The target is a DUF2922 domain-containing protein from Thermotoga. Its site is a stretch of beta strands and nearby loops, where basic side chains lie among hydrophobic ones.

Target sequence: MKRLYMDFYNEAEGKRRRIIVNSPADGLTADQVQTAMQTLLDSKVLEGYAIDRAVIVETNSNEFFDLIH

Starting antibody Fv: VH: EVQLVQSGAEVKKPGASVKVSCKASGYTFTSGSIHWVRQAPGQGLEWIGGIALKVGGIKYRQKFQGRVTMTADTSTSTVYMELSSLRSEDTAVYYCARDPGYDDGGSAGNYIDVWGQGTLVTVSS VL: DVQVTQSPSSLSASVGDRVTITCRSSQSLGDWIQFAGLSWYLHKPGKAPQLLIYEIFTRASGVPDRFSGSGSGTDFTLTISSLQPEDFATYYCMQDYESSLTFGQGTKVEIK

Predicted structure:
């Protein structure tokens, strides 16, 4: 199963917020994702936040590594 | 190993104040947040407030606004919660609790991974 | 203000039963989009609470795979696929929204 994780950061509060999209469309581009994240920022849902990163996570038991540690 | 060790049990009279300490160890103290959560007898868990240590940001549940003060001492890696104007309904076990920061593995946070052992505060006349 | 309503308030079950606990948030972004700030905790008398599931779906380290989280929109579920004797406890969901934490009222899982 694929999930899109969209991460935002509020520097003033030292907080992050993650928004999860279940079953994102195939073939999403970075530009499409960034545009969606900007729309969320504009909607006041994430007042004070800025875009940090986005990642597609696939949960299928094939994760061999997590090198972010 | 990440640990939160709290100060001992307190018995107070109505109208007094209590200050509970929470000493953190085993991680970079300023990388996350510390929250305070209580449980009164027969009740569920209740969030009181939290402190984001990296930026010093503090937020209290509105119910406690004006009665609670949270502070931190980075030289001793200790967070304090002071609750004033105590009432009998403030009798509870008080927990400090860690919300890990981004630096602890790349997750976005927004959960509590480590809890202190709890501090019983009894308010009785 | 975000409200978090947990159901049921209590349940009785036998070892080996499948147990499902639900948590409903008053905050919605849509049917298939949600804030990740929902987590599940186990709490036994005389002990500190214990994290089970964070970011809706992710098991915490050391948590058995019989525990799973699911959810979409405003409806979130903790499932225990085969209840064990050590699983009789009170369970809480918690939502982080706007830097405030809100716990559900709890679900007590008791032996039948």
């Amino acid at each position: 199963m694929k999930r899109l994780y969209m991460d935002f950061y509020n520097e003033a509060e030292g907080k992050r917020r993650r928004i999860i999209v279940n079953s994102p469309a195939d073939g999403l581009t970075a530009d499409q994702v960034q545009t969606a994240m900007q729309t969320l920022l504009d909607s006041k849902v994430l007042e004070g936040y800025a875009i940090d990163r986005a990642v597609i996570v696939e949960t299928n038991s094939n994760e061999f590594f997590d090198l972010i540690h | 190993e990440v640990q939160l060790v709290q100060s001992g049990a307190e018995v107070k009279k109505p109208g007094a104040s209590v200050k509970v300490s929470c000493k953190a160890s085993g991680y970079t103290f300023t990388s996350g947040s510390i929250h305070w959560v209580r449980q009164a007898p027969g009740q569920g868990l209740e969030w009181i407030g939290g402190i984001a240590l990296k930026v010093g940001g503090i937020k209290y549940r509105q119910k406690f606004q004006g009665r609670v003060t949270m502070t931190a001492d980075t030289s001793t890696s200790t967070v304090y919660m002071e609750l004033s104007s105590l009432r009998s309904e403030d009798t509870a076990v008080y927990y400090c609790a860690r919300d890990p920061g981004y630096d602890d593995g790349g997750s976005a946070g927004n959960y509590i991974d480590v809890w202190g052992q709890g501090t019983l505060v009894t308010v009785s006349s | 203000d975000v409200q978090v309503t947990q159901s049921p308030s209590s349940l009785s079950a036998s070892v080996g039963d499948r147990v499902t606990i639900t948590c409903r948030s008053s905050q919605s972004l849509g049917d298939w989009i949600q804030f990740a700030g929902l987590s599940w905790y186990l709490h036994k008398p005389g002990k500190a609470p214990q994290l089970l599931i964070y970011e809706i779906f992710t098991r915490a380290s050391g948590v058995p795979d019989r525990f799973s989280g699911s959810g979409s929109g405003t409806d979130f579920t903790l499932t225990i696929s085969s209840l064990q004797p050590e699983d009789f406890a009170t369970y809480y969901c918690m939502q982080d929204y706007e830097s405030s934490l809100t716990f559900g009222q709890g679900t007590k899982v008791e032996i039948k």

Binder residues are marked HC (heavy chain) or LC (light chain), and unmarked residues belong to the target. Numbering is sequential along each chain. Structures and outcomes alike are computed rather than measured, with each mutation's effect inferred from a predicted interface.

In the starting design, CDR-L1 pairs its backbone with target R18, I20 and N22, while CDR-H3 lies against R16 and R18. Each design is compared with the reference, the best sequence so far, which is initially the start.

Problem: HC K54 grazes Y9, HC G101 and HC G105 make no stable contact, and LC F35 rests on R17, I19 and V45. What does HC K54→H + HC G101→L + HC G105→E + LC F35→G do?

Solution: It is predicted to be very harmful. The complex cannot be modelled reliably. Removing the phenyl ring from a hydrophobic patch is a plausible cause, though the other mutations may contribute.

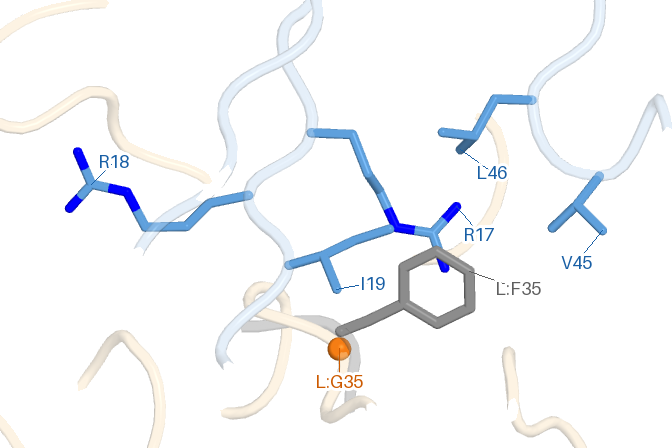
LC F35→G is shown near target R17, I19, V45 and L46, with the old side chain gray, the new one orange and target residues blue. Only one of the repeated predictions is pictured each time, with dashes for its possible hydrogen bonds; the discussion ignores those that don't recur across predictions.

Problem: HC N110 hydrogen-bonds to the R16 backbone, and LC F57 lies against R3 and I20. How does HC N110→F + LC F57→M fare?

Solution: Predicted affinity is much lower, and no dependable pose emerges. Phenylalanine cannot make the amide's hydrogen bond and methionine lacks a flat ring, so either mutation could be responsible.

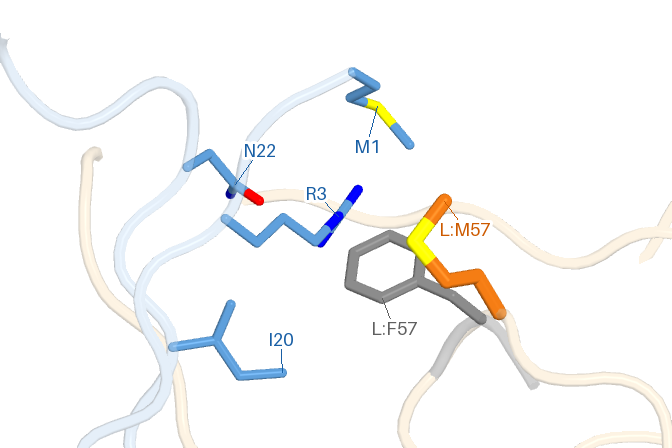
LC F57→M is shown with target R3, I20 and N22.

Problem: HC G106 just reaches R18, and LC G37 has no consistent partner. What follows from HC G106→D + LC G37→D?

Solution: The pair is predicted to boost binding and becomes the reference. LC D37 forms a salt bridge with R17, and the HC D106 backbone hydrogen-bonds to R18, although CDR-L1 loses its bonds to N22. Acidic side chains probably suit this basic surface, but their individual shares are unclear.

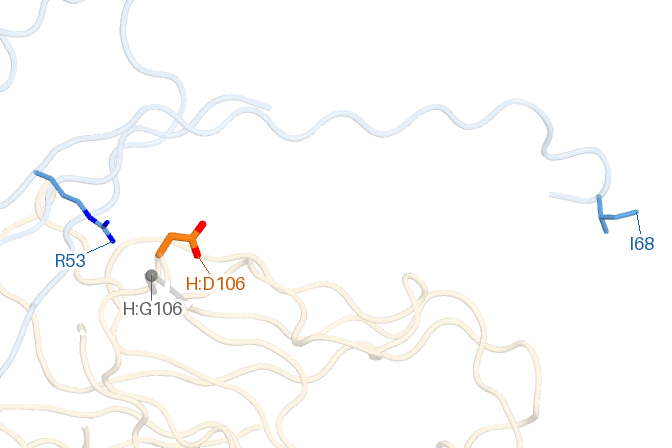
HC G106→D appears beside target R53 and I68.

Problem: HC D106 holds R18 through its backbone. What happens when HC D106→N removes the charge?

Solution: The swap is predicted to be harmless, and the reference keeps aspartate. The bond to R18 survives, while one from HC S107 to R16 disappears. A negative charge here seems dispensable.

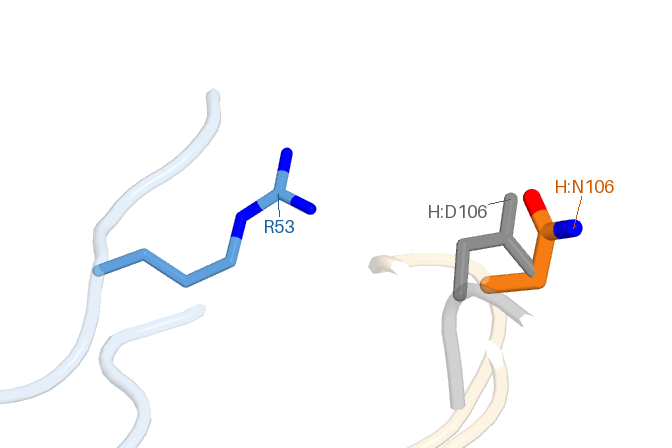
HC D106→N appears beside target R53.

Problem: The HC S107 backbone bonds to R16. LC A36 pairs with the R18 backbone and touches I20, LC E55 forms a salt bridge with R18, and LC F57 covers R3 and I20. What about HC S107→G + LC A36→V + LC E55→D + LC F57→L?

Solution: These mutations are predicted to diminish binding sharply. The pose is uncertain, but valine may crowd the paired backbones, and the shorter acid may struggle to reach R18.

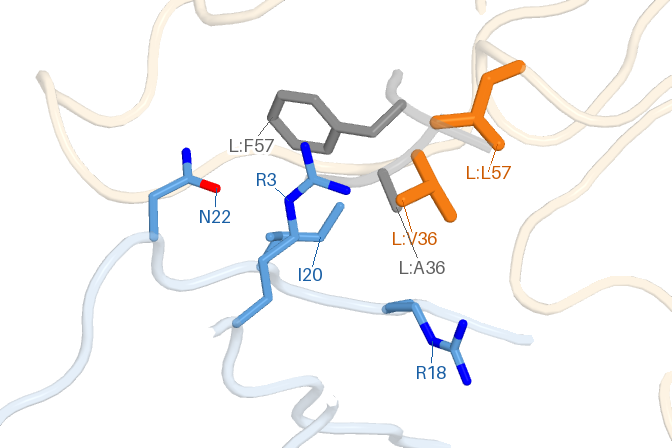
LC A36→V and LC F57→L are drawn with target R3, R18, I20 and N22.

Problem: LC I56 has no lasting contact with the target. Does LC I56→Y change anything?

Solution: Predicted affinity is higher, and the tyrosine is carried forward. It leans on I20 and hydrogen-bonds to N22. LC W32 also regains its backbone pairing with N22, while LC F57 leaves I20. A long ring with a polar tip likely suits this meeting of hydrophobic and polar residues.

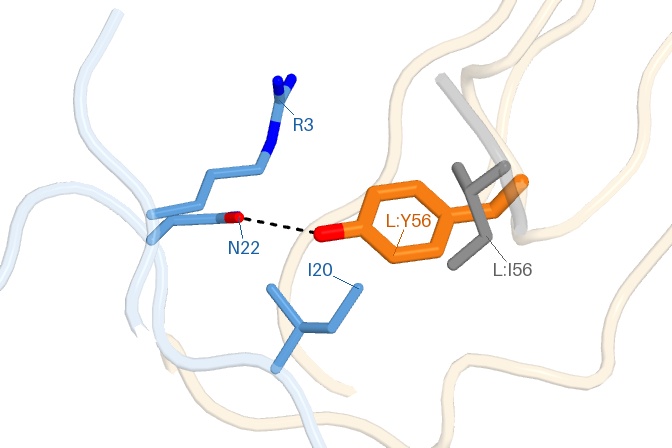
LC I56→Y is drawn with target R3, I20 and N22.

Problem: LC F35 nestles among R17, I19, V45 and L46, while LC Y56 engages I20 and N22. How does LC F35→E + LC Y56→L compare?

Solution: The combination is predicted to be harmful. LC E35 gains a salt bridge with R17 and still touches I19, but leaves V45 and L46, and LC D37 loses its own bridge. LC L56 only brushes I20. The new charge pair apparently replaces an existing one at the expense of aromatic packing.

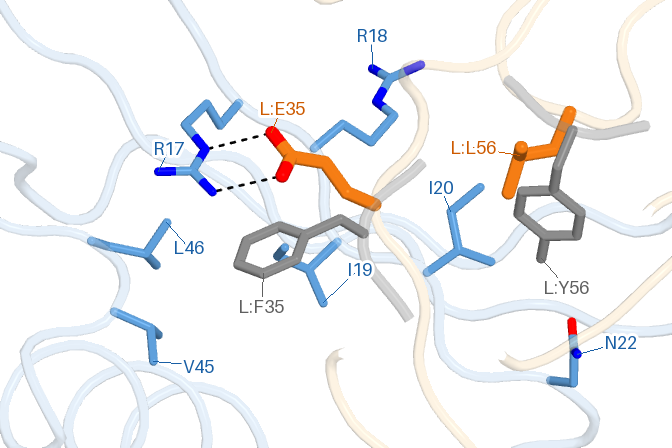
LC F35→E and LC Y56→L are shown among target R17, I19, I20, N22, V45 and L46.

Problem: HC G57 has no regular contact, and HC D99 skims K15. What is the effect of HC G57→Y + HC D99→E?

Solution: Predicted affinity is lower. HC Y57 hydrogen-bonds to E13 and HC E99 forms a salt bridge with K15, but CDR-L1 loses contacts with I20, V21 and N22. Gains on one side of the site may unsettle the other.

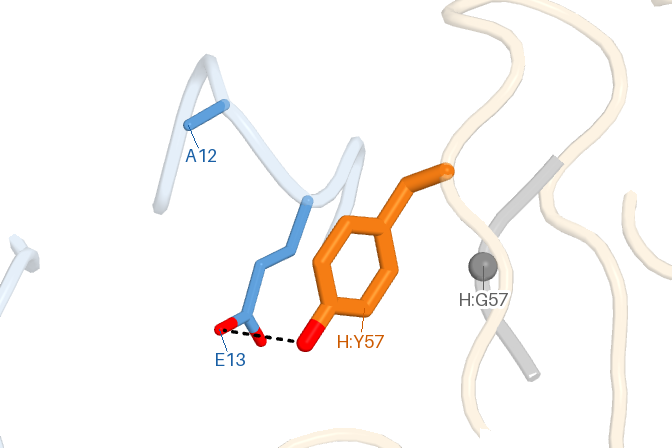
HC G57→Y is shown next to target A12 and E13.

Problem: HC D106 still meets R18 through its backbone. What comes of HC D106→G in the present reference?

Solution: It is predicted to diminish binding greatly. Glycine keeps the R18 bond, yet HC A108 leaves R16, LC Q34 loses a bond to I20, and LC G71 loses one to N22. A more flexible loop might be the cause, though the local contact does not explain so large a drop.

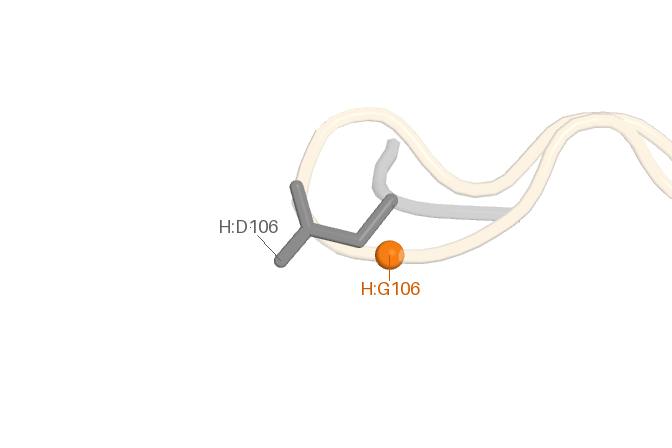
HC D106→G is shown with no target residue near enough to draw.

Problem: HC N110 bonds to K15 and R16, LC W32 pairs with the N22 backbone, LC Y56 meets I20 and N22, and LC Y97 rests on R17. Where does HC N110→D + LC W32→F + LC Y56→I + LC Y97→S land?

Solution: Predicted affinity is about unchanged, so the reference stays. LC F32 keeps the backbone pairing, while the other mutated positions largely let go. New contacts may compensate: HC S107 with R16, LC F57 with I20, and LC E98 with Y49.

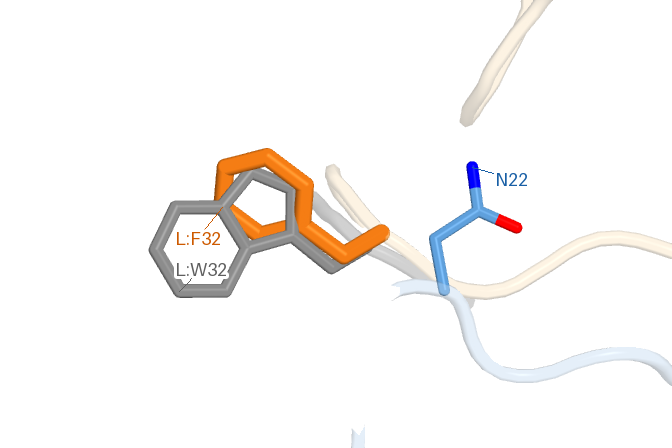
LC W32→F appears with target N22.

Problem: LC A36 pairs with the R18 backbone and sits against R18 and I20. What does LC A36→E do beside that arginine?

Solution: This single mutation is predicted to be severely harmful, leaving no trustworthy pose. Despite the nearby positive charge, there is probably too little room for glutamate where the backbones meet. The earlier design with valine here fits that reading.

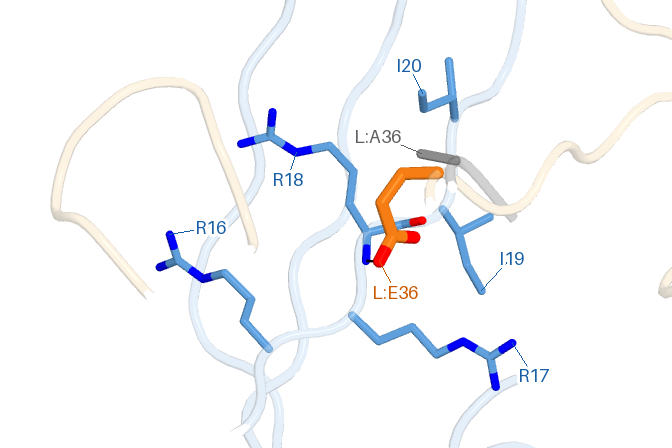
LC A36→E is shown along target R16 through I20.

Problem: HC T55 would replace a valine touching E13, while LC W32 pairs with the N22 backbone, LC F57 lies on R3, and LC Y97 lies on R17. How does HC V55→T + LC W32→Q + LC F57→Y + LC Y97→A perform?

Solution: The set is predicted to be helpful and becomes the reference. LC Q32 adds a side-chain bond to N22, and LC Y57 reaches Y5 with packing and a hydrogen bond. HC T55 stays on E13. LC A97 nearly releases R17, which gains a salt bridge with LC E98. The added polar contacts probably help, but no mutation can be singled out.

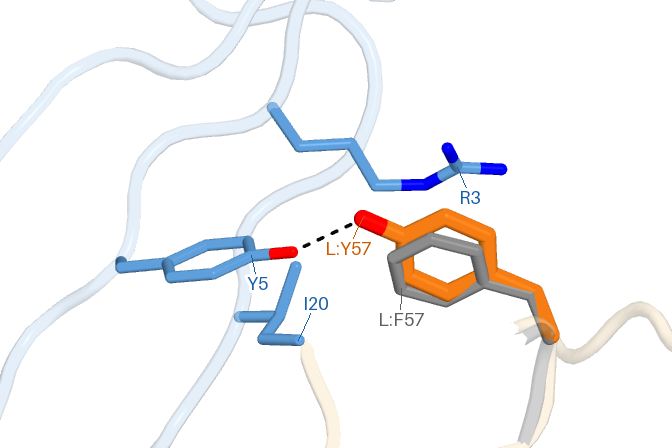
LC F57→Y is drawn with target R3, Y5 and I20.

Problem: In this reference too, the HC D106 backbone bonds to R18. What does HC D106→G do now?

Solution: Here it is predicted to be harmless, though it is not adopted. The R18 bond persists and HC A108 again leaves R16, but the light chain keeps its contacts. A better anchored light chain may tolerate a looser CDR-H3, which would explain why one mutation behaves differently in two backgrounds.

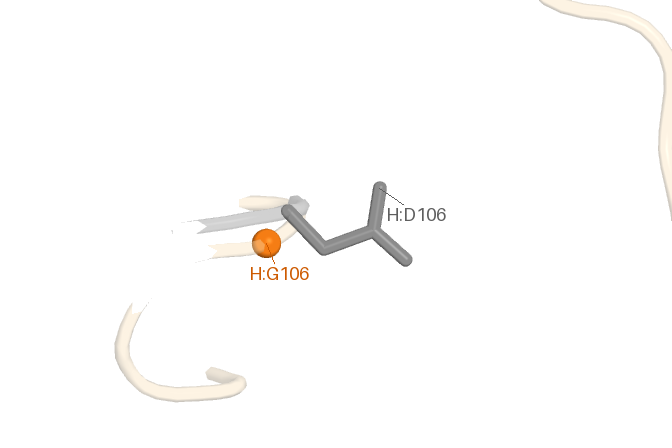
HC D106→G is pictured without target residues, as none lies close enough.

Problem: HC D104 has no steady partner, HC N110 bonds to K15 and R16, LC I33 touches I19 and V21, and LC F35 contacts R17, I19, V45 and L46. What results from HC D104→E + HC N110→K + LC I33→M + LC F35→Y?

Solution: Predicted affinity is far lower, and the binder cannot be placed with confidence. Lysine may be repelled by K15 and R16, or the hydrophobic patch may resist a hydroxyl and a reshaped side chain.

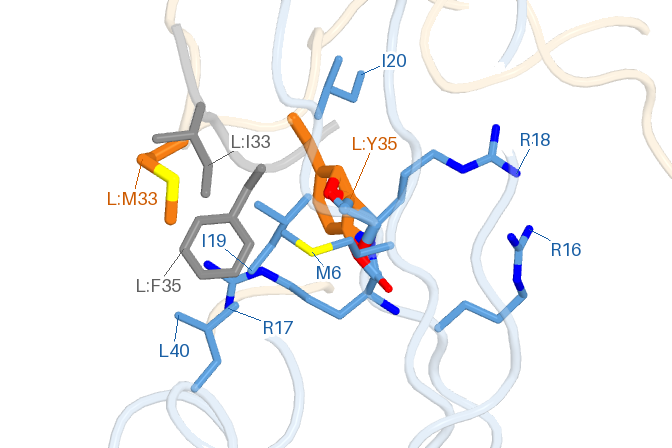
LC F35→Y and LC I33→M are shown near target M6, R17, I19 and L40.

Problem: LC I33 sits on I19 and V21, while LC E98 forms a salt bridge with R17 and bonds to Y49. How does LC I33→Q + LC E98→L turn out?

Solution: The pair is predicted to diminish binding strongly. LC Q33 shifts to L40, LC L98 trades polar bonds for packing against V45 and Y49, and LC Q32 loses its side-chain hold on N22. Each position plausibly prefers its original polarity.

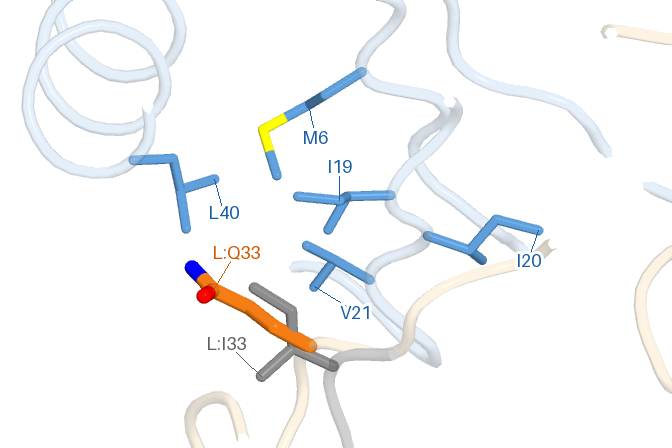
LC I33→Q appears among target M6, I19, V21 and L40.

Problem: HC T55 touches E13, HC D106 bonds to R18, HC N110 bonds to K15 and R16, and LC Y56 engages I20 and N22. What about HC T55→V + HC D106→W + HC N110→Q + LC Y56→S?

Solution: Together they are predicted to be very harmful. HC W106 settles on E13 and G14, HC V55 and HC Q110 make only glancing contact, and LC S56 disengages. The bulky tryptophan may reposition CDR-H3, compounding the loss of the tyrosine.

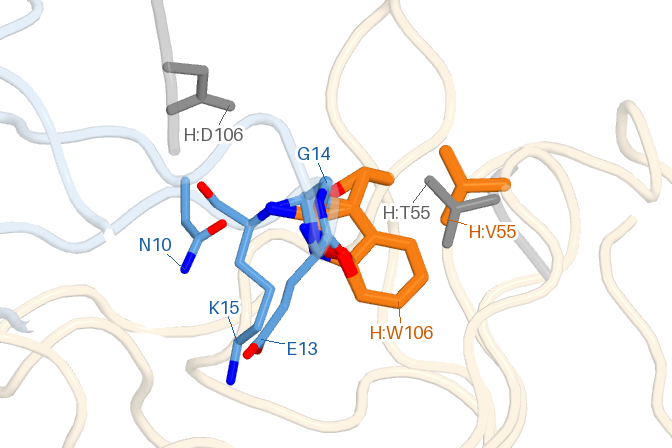
HC D106→W and HC T55→V are shown near target N10, E13, G14 and K15, with the old binder overlaid on the new pose.

Problem: HC Y102 rests on R16 and LC F35 on the patch around I19, while LC D37 and LC D96 form salt bridges with R17 and K15, respectively. What does HC Y102→D + LC F35→W + LC D37→Y + LC D96→Q bring?

Solution: Predicted affinity is much lower, with no reliable pose to inspect. Removing acids that face basic residues and enlarging a well-fitted ring are both plausible causes.

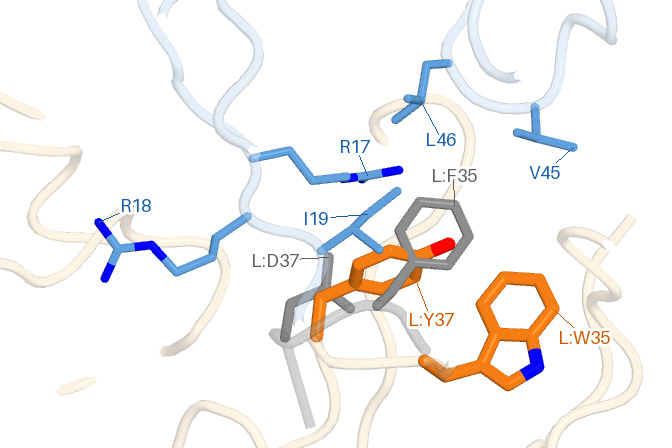
LC F35→W and LC D37→Y are drawn with target R17, R18, I19, V45 and L46.

The best design overall carries HC V55→T + HC G106→D + LC W32→Q + LC G37→D + LC I56→Y + LC F57→Y + LC Y97→A. Its interface is modelled confidently, and its predicted affinity is far higher than that of the start.

Final sequence: VH: EVQLVQSGAEVKKPGASVKVSCKASGYTFTSGSIHWVRQAPGQGLEWIGGIALKTGGIKYRQKFQGRVTMTADTSTSTVYMELSSLRSEDTAVYYCARDPGYDDGDSAGNYIDVWGQGTLVTVSS VL: DVQVTQSPSSLSASVGDRVTITCRSSQSLGDQIQFADLSWYLHKPGKAPQLLIYEYYTRASGVPDRFSGSGSGTDFTLTISSLQPEDFATYYCMQDAESSLTFGQGTKVEIK

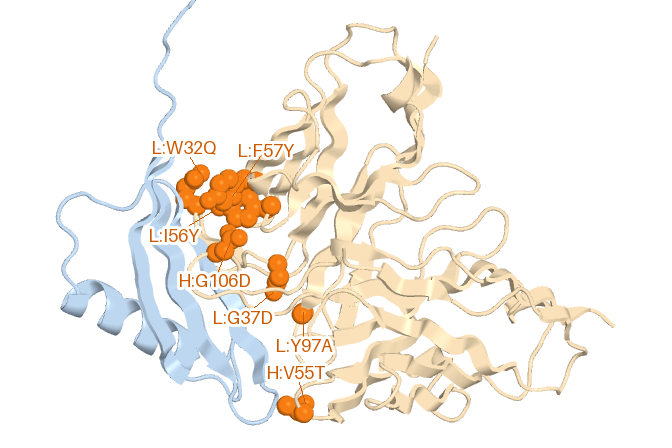
The whole final complex shows the target in pale blue and the binder in pale orange, with side chains that differ from the start as orange spheres.

The predictions favor a binder whose CDR-L1 pairs with the target backbone from R18 to N22. That loop does best with a small alanine at LC 36 and, judging from combined mutations, isoleucine at LC 33 and phenylalanine at LC 35 against I19, V21, V45 and L46. Tyrosine at LC 56 suits I20 and N22, with LC Q32 and LC Y57 adding hydrogen bonds nearby. Acids at LC 37, 55, 96 and 98 complement K15, R17 and R18.

The predictions disfavor bulk at LC 36 and designs that put polar groups on the hydrophobic patch or larger side chains at HC 110. Aspartate or asparagine serves at HC 106, whereas glycine is a risk that depends on the background. New contacts, even salt bridges, appear to be a poor trade when they loosen CDR-L1.